# Substitutions in a minibinder against PaaD

The target was the phenylacetic acid degradation protein PaaD from Actinomycetota.

Target sequence: MGNAIRPRINRTMGGSQEIADAAAAAKFAGDRNAHVMGIIVFAVTPESTTVEMTVLKSMANGLNVCRGGVVFALADRAMAFASSARGGTNLASNASIEWLAPARVGDRLVAEASKTHHQGRTGLCGVVVSGPDGVVAVLHGETEHISDEGPVSQ

Starting binder sequence: RKFFLLVDFDEDLPPDEQVQLVAQGYIRAVRAAEYDDVYSEEFKEQLEEMIEKMEEVVDNLSEDNEDKDVVEKMLDELKEFAESL

This is the structural model for those sequences.
């Protein structure tokens, strides 16, 4: 296994991290699209979420390149988890993506979403999607806080 | 918190509908190897159990499942890793 090593930080549960962990667990349990895509939620903090998947043949075009919409969906899931990490319901309201390099069948893709700012009900989020050869895509998104009640499965 | 290697395969679903669970198990194993002591008996036991469950799904995929080659490679990689321990 020649994969890059990323240390996992063990944390004492409490406060904002406990809220983030609970929100991620609840949201993942109800996210059928994440399960269908084979996405796992790898790491959660109040400010960021990392999700991961492997590019399957069924996600690729005839040249074994992952469809751009699938890369977008992975980034979107990362943003959705990050935007809900403080609890409440937040929905995507805008997103733009730049596809910078192909992802190929068999690649492990890692999407790391970071909340960069919020003002009123609007949250800003950046997502970087990386494969074995570097950055595949960058997404910039906006979310809107809808209610203080926790996420409802979609 | 510790990684859990095991993925809950659903005996009520056809194998062709569970290929994504093979992919999830693969990712979990790769990530667990980065953090856990790969020489521990617990890790080895969980890895072997997951490989057995993955094999059951992969061996029963329909001939025309387009993801079969990719998940076979995942399984082969994990088997090779397990043998190296």
């Amino acid at each position: 296994m020649g994969n890059a090593i990323r240390p996992r930080i063990n944390r004492t549960m409490g406060g904002s991290q406990e809220i983030a962990d609970a929100a991620a667990a609840a949201k993942f349990a109800g996210d059928r699209n994440a399960h269908v895509m084979g996405i796992i939620v790898f790491a959660v903090t109040p400010e960021s979420t990392t999700v991961e998947m492997t590019v399957l043949k069924s996600m690729a075009n005839g040249l074994n390149v992952c469809r751009g919409g699938v890369v977008f969906a992975l980034a979107d899931r990362a943003m959705a988890f990050a935007s809900s990490a403080r609890g409440g319901t937040n929905l995507a309201s805008n997103a733009s993506i730049e596809w910078l390099a192909p992802a190929r069948v068999g690649d492990r893709l890692v999407a790391e979403a970071s909340k960069t700012h919020h003002q009123g009900r609007t949250g800003l989020c950046g997502v970087v999607v990386s494969g074995p050869d570097g950055v595949v895509a960058v997404l910039h998104g906006e979310t809107e806080h809808i209610s203080d009640e926790g996420p409802v499965s979609q | 918190r510790k990684f859990f290697l095991l993925v809950d395969f659903d005996e009520d679903l056809p194998p062709d509908e569970q290929v994504q669970l093979v992919a999830q198990g693969y990712i979990r194993a790769v990530r667990a190897a980065e953090y856990d002591d790969v020489y521990s008996e617990e890790f080895k036991e969980q890895l072997e159990e997951m490989i057995e469950k993955m094999e059951e799904v992969v061996d029963n995929l329909s001939e025309d499942n387009e993801d079969k080659d990719v998940v076979e490679k995942m399984l082969d990689e994990l088997k090779e890793f397990a043998e190296s321990l």

All structures and outcomes described here came from model predictions, and none was measured experimentally.

## Trial 1

Glu77Asp and Leu78Phe, in binder helix 3, gave a poorer predicted binder than the starting design, which remained the template. Neither position made steady contact with the target before or after. The pose shifted, however, separating binder Tyr26 from target Arg108 and binder Glu66 from target Lys57, which suggested an indirect effect.

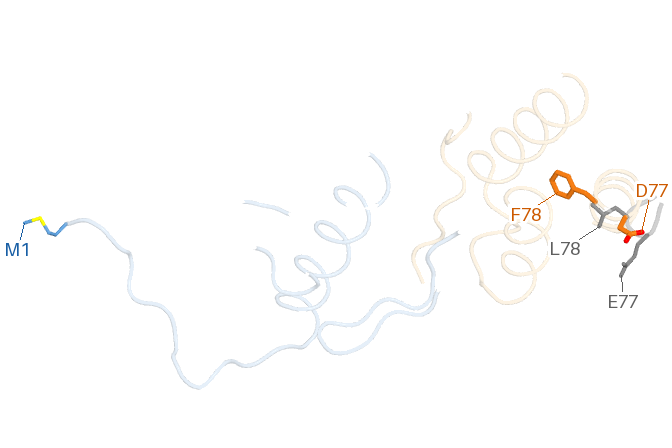
Glu77Asp and Leu78Phe are shown with target Met1, with old side chains in gray, new ones in orange and the target in blue. Throughout, dashed lines are the polar contacts of just the one model drawn; a bond that most other predictions lack is treated as absent in the text.

## Trial 2

With Asp67Tyr and Met74Tyr in helix 3, the design was a much poorer predicted binder and could not be placed reliably. Asp67 had rested against target Leu56 and Ser58, hydrogen bonding to Ser58 and to the backbone of Lys57 and Ser58. Met74 had packed against target Thr54. A compact carboxylate suits exposed backbone groups, and tyrosine probably could not reproduce that fit, although either substitution may have contributed.

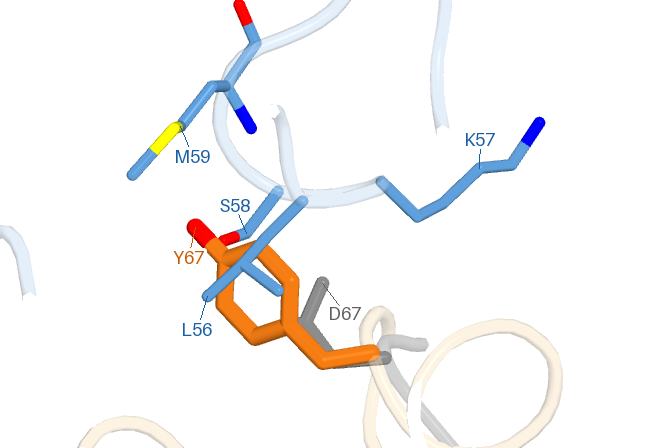
Asp67Tyr is shown with target Leu56, Lys57, Ser58 and Met59, with the variant overlaid on the template's pose.

## Trial 3

Glu34Phe and Tyr35Asp, in helix 1, produced a much poorer predicted binder with no dependable binding position. Tyr35 had packed against target Phe42, whereas Glu34 had no steady partner. The pair removed an aromatic contact and moved a negative charge along the helix, but the contacts did not establish which change mattered.

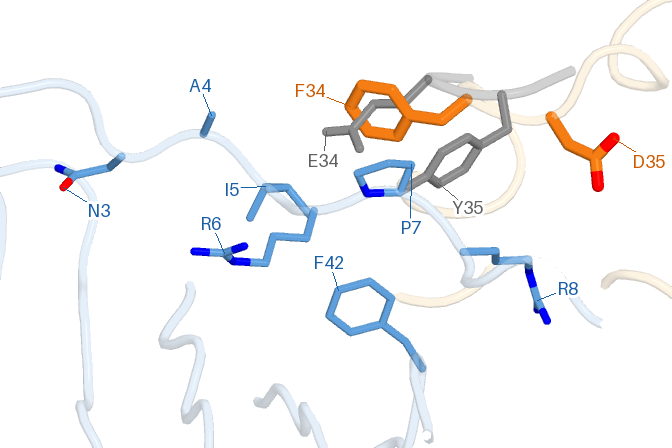
Tyr35Asp and Glu34Phe are shown with target Phe42 and the stretch from Asn3 to Arg8.

## Trial 4

Gln20Gly, Ile27Asn and Tyr39Gly made a much better predicted binder, which became the template. In helix 1, Gln20 had packed against target Val36 and Gly38, while glycine only grazed His35 through Gly38 and Leu56. Ile27, in the same helix, had lain against target Ile40, Glu52 and Met53. Asparagine kept the Ile40 contact and added a hydrogen bond to Thr54. Binder loop position 39 had no steady contact in either form.

The pose shifted, with binder Gln24 gaining a hydrogen bond to target His35 and binder Tyr26 losing its packing against target Arg108. Less bulk and a new polar group may have seated helix 1 better, though no substitution was tested alone.

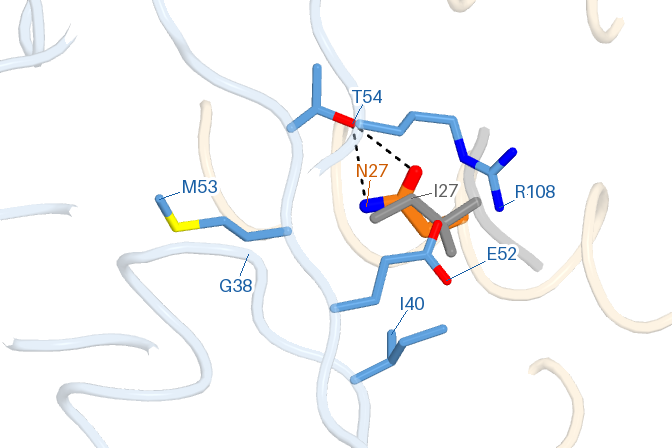
Ile27Asn is shown with target residues including Ile40, Glu52, Met53 and Thr54.

## Trial 5

Arg1Lys and Phe3Tyr, in the binder's N-terminal loop, left an essentially unchanged predicted binder, and the template was kept. Position 1 had no steady contact with either side chain. Phe3 had packed against target Ala24 and tyrosine did not, so that contact appeared to contribute little.

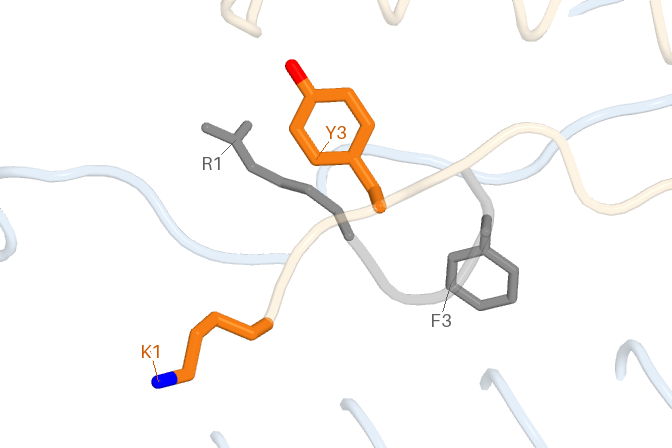
Phe3Tyr and Arg1Lys are shown with the template overlaid on the new pose and no target residue near enough to draw.

## Trial 6

A better predicted binder resulted from Leu21Pro and Tyr35Glu in helix 1, and both were carried forward. Leu21 had packed against target His35, which proline only brushed. Tyr35 by now had marginal contact with target Met1 and Phe42, and glutamate made no steady contact. Binder Val19 gained packing against target Leu56, perhaps because proline adjusted the early part of the helix. In this template, the aromatic ring at position 35 was dispensable.

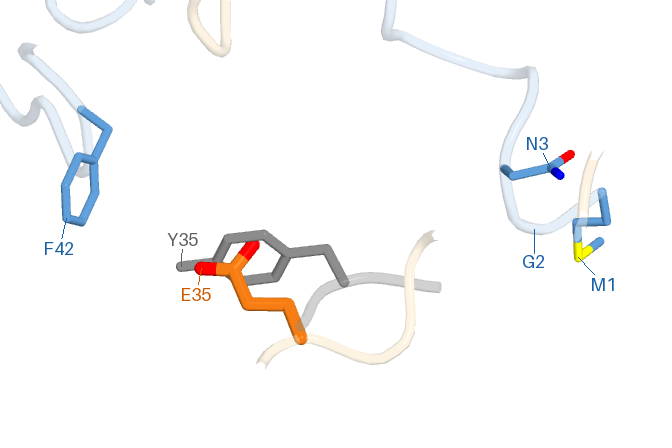
Tyr35Glu is shown with target Met1, Gly2, Asn3 and Phe42.

## Trial 7

Glu66Asp and Asp67Met, where a binder loop enters helix 3, yielded a much poorer predicted binder whose placement was uncertain. Glu66 had packed against target Lys57 and Ser58, and Asp67 had hydrogen bonded to both. Methionine lacks the oxygens for those bonds, and an aspartate one position earlier apparently could not compensate.

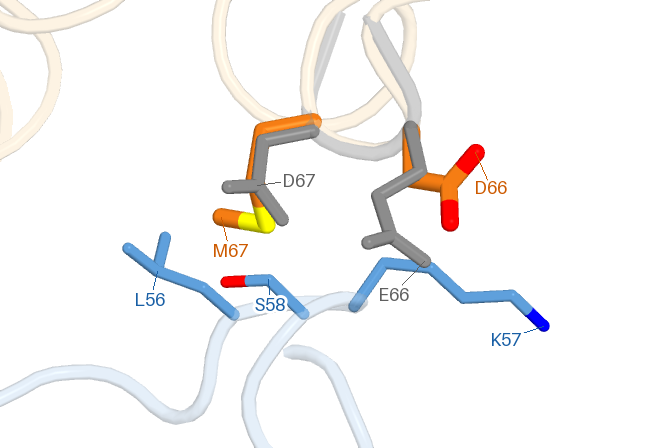
Asp67Met and Glu66Asp are shown with target Leu56, Lys57 and Ser58, with the variant overlaid on the template's pose.

## Trial 8

The combination of Gly20Ala, Arg31Leu and Glu66Ala was a much poorer predicted binder, with no reliable pose. In helix 1, Arg31 had packed against target Phe42 and formed a salt bridge with Glu52, despite the nearby positive charge of Arg108. Leucine could not supply that bridge. Alanine added bulk where Gly20 had skimmed target His35 through Gly38, and removed most of the Glu66 side chain beside target Lys57 and Ser58. Any of these could have contributed.

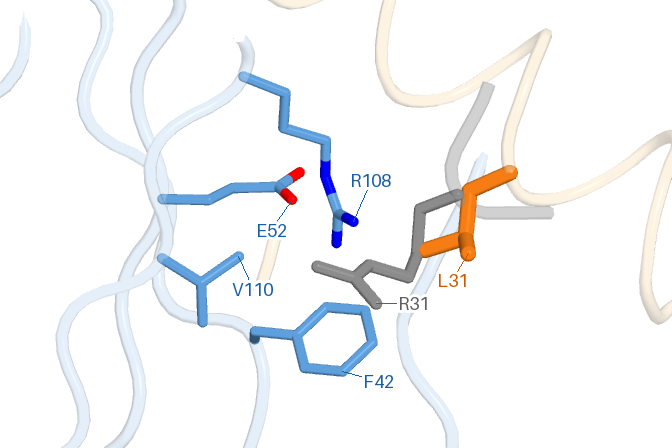
Arg31Leu is shown with target Phe42, Glu52, Arg108 and Val110.

## Trial 9

Asp8Gly and Val30Lys gave a better predicted binder and were adopted into the template. Loop residue Asp8 had no steady contact, while glycine lightly touched target His35. In helix 1, lysine packed against target Arg108 as valine had, despite sharing its charge.

Binder Leu6 gained packing against target Phe28, and binder Arg28 gained a hydrogen bond to the backbone of target Val41. Binder Val19 and Glu66 lost their packing against target Leu56 and Lys57, respectively. A more flexible loop may have helped Leu6 settle, but the substitutions were not separated.

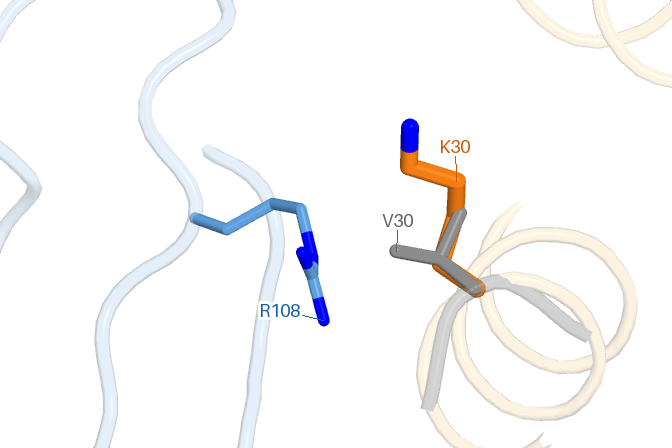
Val30Lys is shown with target Arg108.

## Trial 10

Leu6Lys, Arg31Phe and Val71Ala made the design a much poorer predicted binder. Lysine lost the hydrophobic packing of Leu6 against target Ala25 and Phe28. Phenylalanine only grazed target Arg108, giving up the Phe42 contact and Glu52 salt bridge. In helix 3, alanine lost the slight contact of Val71 with target Leu56.

The pose shifted, and binder Gln24, Asn27 and Arg28 lost interactions with target His35, Ile40 and Val41, respectively. A new salt bridge from binder Glu17 to target Arg32 and renewed packing of binder Val19 against target Leu56 did not compensate.

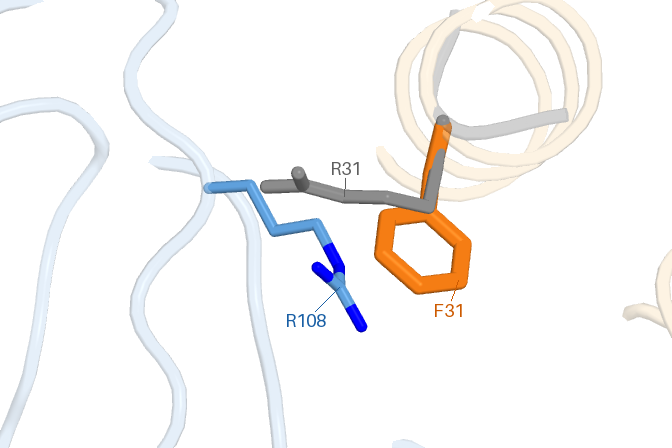
Arg31Phe is shown with target Arg108, with the template overlaid on the new pose.

## Trial 11

Tyr26Asp, Asn27Tyr and Arg31Asn, all in helix 1, gave a much poorer predicted binder that could not be positioned with confidence. Tyr26 had only brushed target Thr54 and Arg108, but Asn27 had fitted against Ile40 and Glu52 while hydrogen bonding to Thr54. Tyrosine may have crowded that site, and the neutral asparagine at position 31 could not form a salt bridge with target Glu52.

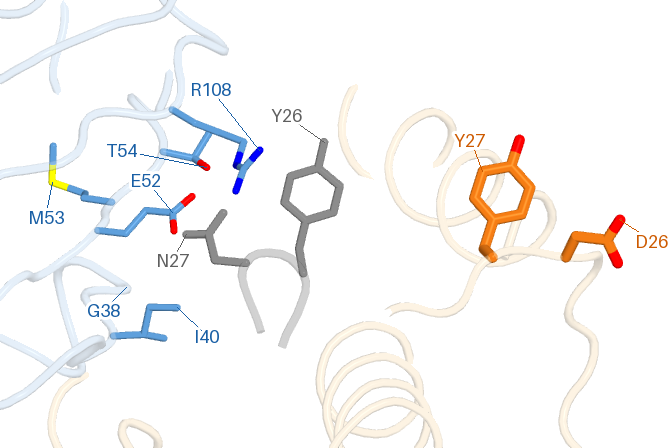
Asn27Tyr and Tyr26Asp are shown with target residues including Ile40, Glu52, Thr54 and Arg108, with the variant overlaid on the template's pose.

## Trial 12

The variant carrying Leu6Arg and Val70Glu was a poorer predicted binder. Arginine kept only a faint contact with target Phe28, where leucine had packed against both Ala25 and Phe28. In helix 3, Val70 had grazed target Val55, Leu56, Lys57 and Val105, while glutamate packed against Val105. Both substitutions put charge beside nonpolar side chains, a plausible source of the decline.

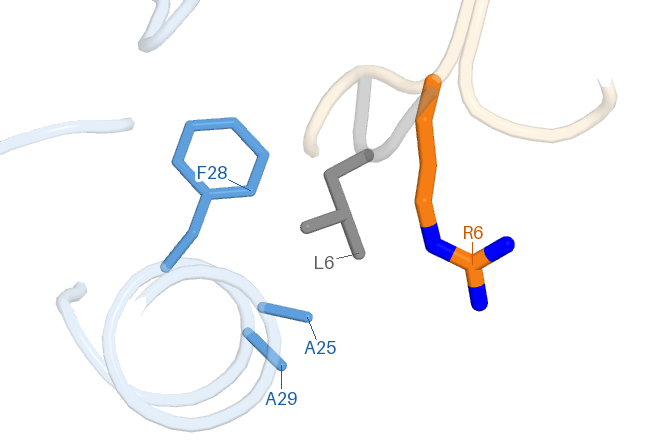
Leu6Arg is shown with target Ala25, Phe28 and Ala29.

## Trial 13

Arg28Ala, Arg31Lys and Glu66Asp led to a poorer predicted binder. Alanine in helix 1 lost the hydrogen bond to the backbone of target Val41 and scarcely reached Ile40, against which Arg28 had packed. Lysine still lay against target Phe42 but formed no salt bridge with Glu52, suggesting that positive charge alone was insufficient. Aspartate traded packing against target Ser58 for slight contact with Lys57. Binder Val19 regained target Leu56 without offsetting these losses.

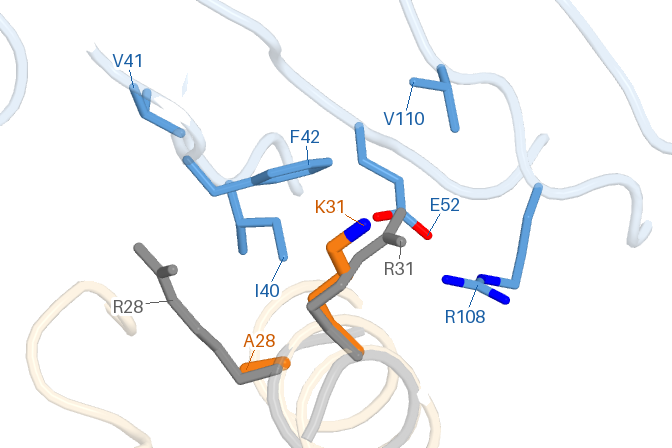
Arg31Lys and Arg28Ala are shown with target residues including Ile40, Val41, Phe42 and Glu52.

## Trial 14

Glu66Gln with Asp67Tyr produced a much poorer predicted binder, lacking a trustworthy pose. Both acidic residues had contacted target Ser58, and Asp67 had also bonded to the backbone of Lys57 and Ser58. Since glutamine preserves the shape of glutamate, replacing Asp67 was the likelier cause, consistent with trials 2 and 7.

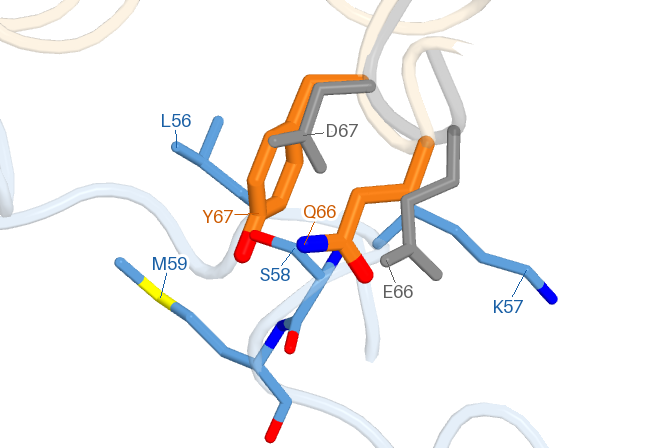
Asp67Tyr and Glu66Gln are shown with target Leu56, Lys57, Ser58 and Met59, with the variant overlaid on the template's pose.

## Trial 15

A much poorer predicted binder came from Glu66Met and Met74Ile. Methionine at position 66 still packed against target Ser58, but the shorter, branched isoleucine largely lost the Met74 contact with target Thr54. The pose shifted, bringing binder Val70 against target Val105 while binder Leu6, Gln24 and Arg28 lost interactions with target Phe28, His35 and Val41, respectively. These distant losses may have mattered more than the local changes.

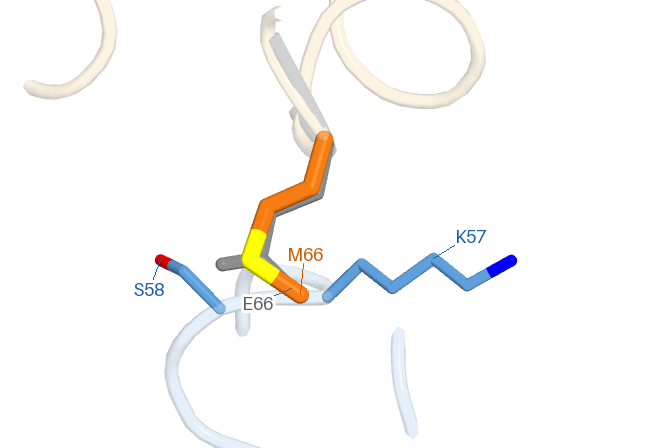
Glu66Met is shown with target Lys57 and Ser58.

## Trial 16

Leu6Phe, Gln24Ile and Asp67Trp gave a much poorer predicted binder with no well-defined placement. In helix 1, Gln24 had packed against target Gly38 and Ile40 and hydrogen bonded to His35 and the backbone of Ile39. Isoleucine cannot make those side-chain bonds, and tryptophan removed the carboxylate at target Lys57 and Ser58. These losses probably outweighed the change at position 6, which remained hydrophobic.

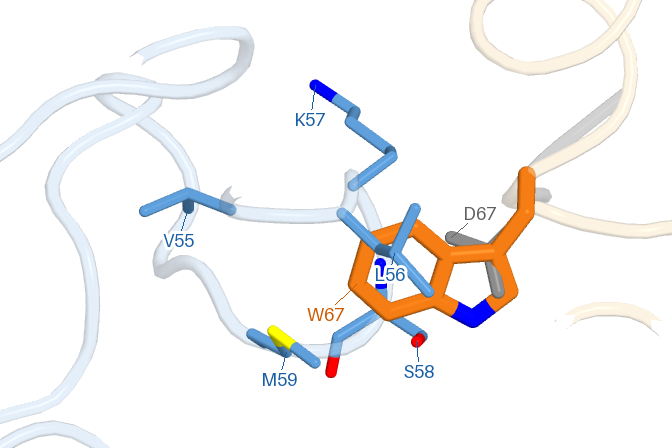
Asp67Trp is shown with target Val55 through Met59, with the variant overlaid on the template's pose.

## Trial 17

With Leu6Asn and Lys30Asp, the design became a much poorer predicted binder. Asparagine only brushed target Phe28 and His35, giving up leucine's packing against Ala25 and Phe28. Aspartate formed a salt bridge with target Arg108, where lysine had simply packed. Binder Gln24 and Glu66 gained packing against target His35 and Lys57, respectively, but binder Arg28 lost its bond to target Val41. The added charge pair apparently could not make up for the lost interactions.

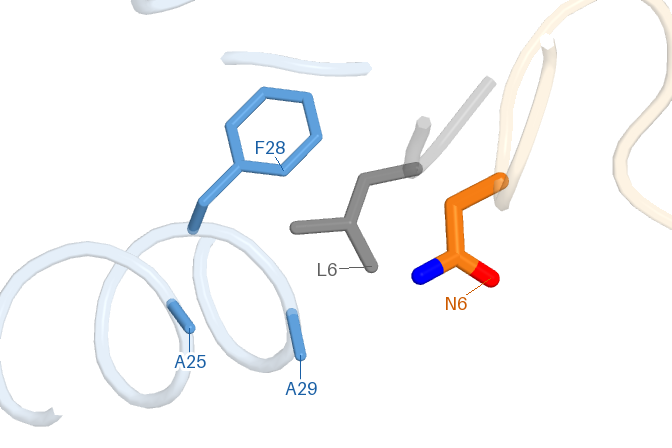
Leu6Asn is shown with target Ala25, Phe28 and Ala29.

## Trial 18

Gln24Val and Asn27Tyr resulted in a much poorer predicted binder that could not be docked reliably. These helix 1 amides had both packed against target Ile40, with Gln24 hydrogen bonding to His35 and Ile39, and Asn27 to Thr54. Valine has no polar side-chain group and tyrosine is far larger than asparagine, so both probably fitted this surface badly.

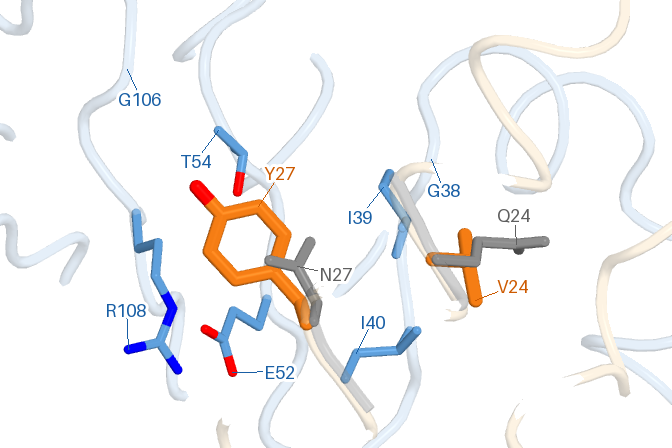
Asn27Tyr and Gln24Val are shown with target residues including Gly38, Ile39, Ile40 and Thr54, with the variant overlaid on the template's pose.

## Trial 19

Leu6Phe and Arg31Ile gave a poorer predicted binder. Phenylalanine preserved the packing against target Ala25 and Phe28. Isoleucine lay against target Ile40, Phe42 and Glu52 and removed the like charge near Arg108, but it gave up the Glu52 salt bridge. That loss was the likelier explanation, although it was not isolated.

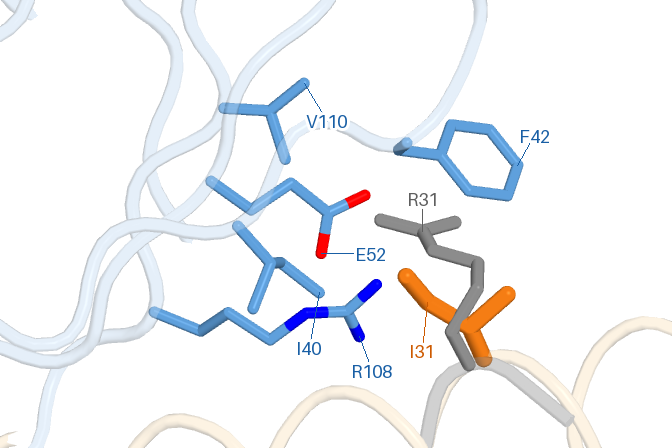
Arg31Ile is shown with target Ile40, Phe42, Glu52, Arg108 and Val110.

## Final design and target preferences

The best design came from trial 9 and carried Asp8Gly, Gln20Gly, Leu21Pro, Ile27Asn, Val30Lys, Tyr35Glu and Tyr39Gly. It was a much better predicted binder than the starting design, and its interface was modelled with confidence.

Final binder sequence: RKFFLLVGFDEDLPPDEQVGPVAQGYNRAKRAAEEDDVGSEEFKEQLEEMIEKMEEVVDNLSEDNEDKDVVEKMLDELKEFAESL

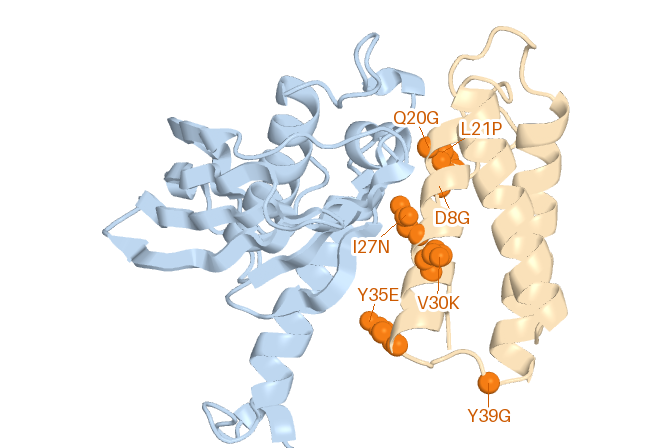
The final complex is shown with the target in pale blue, the binder in pale orange and side chains that differ from the start as orange spheres.

The predictions favored polar side chains in helix 1 that both packed and bonded. Binder Gln24, Asn27 and Arg28 surrounded target Ile40 while hydrogen bonding to His35, Thr54 and the backbone of Ile39 and Val41. Binder Arg31 combined packing against target Phe42 with a salt bridge to Glu52. Binder Lys30 lay against target Arg108, which formed a salt bridge with binder Glu34.

In helix 3, the predictions favored a compact aspartate at position 67 for the target's Lys57–Ser58 backbone, with Glu66 just before it and a long, flexible methionine at position 74 against target Thr54. Binder position 6 appeared to need a hydrophobic side chain, such as leucine, for target Ala25 and Phe28.

Because substitutions were always combined, these preferences remain inferences. The predictions argued against bulky replacements at binder positions 27 and 67, nonpolar residues at 24, polar or charged residues at 6, and any exchange of Arg31 that gave up the salt bridge to target Glu52.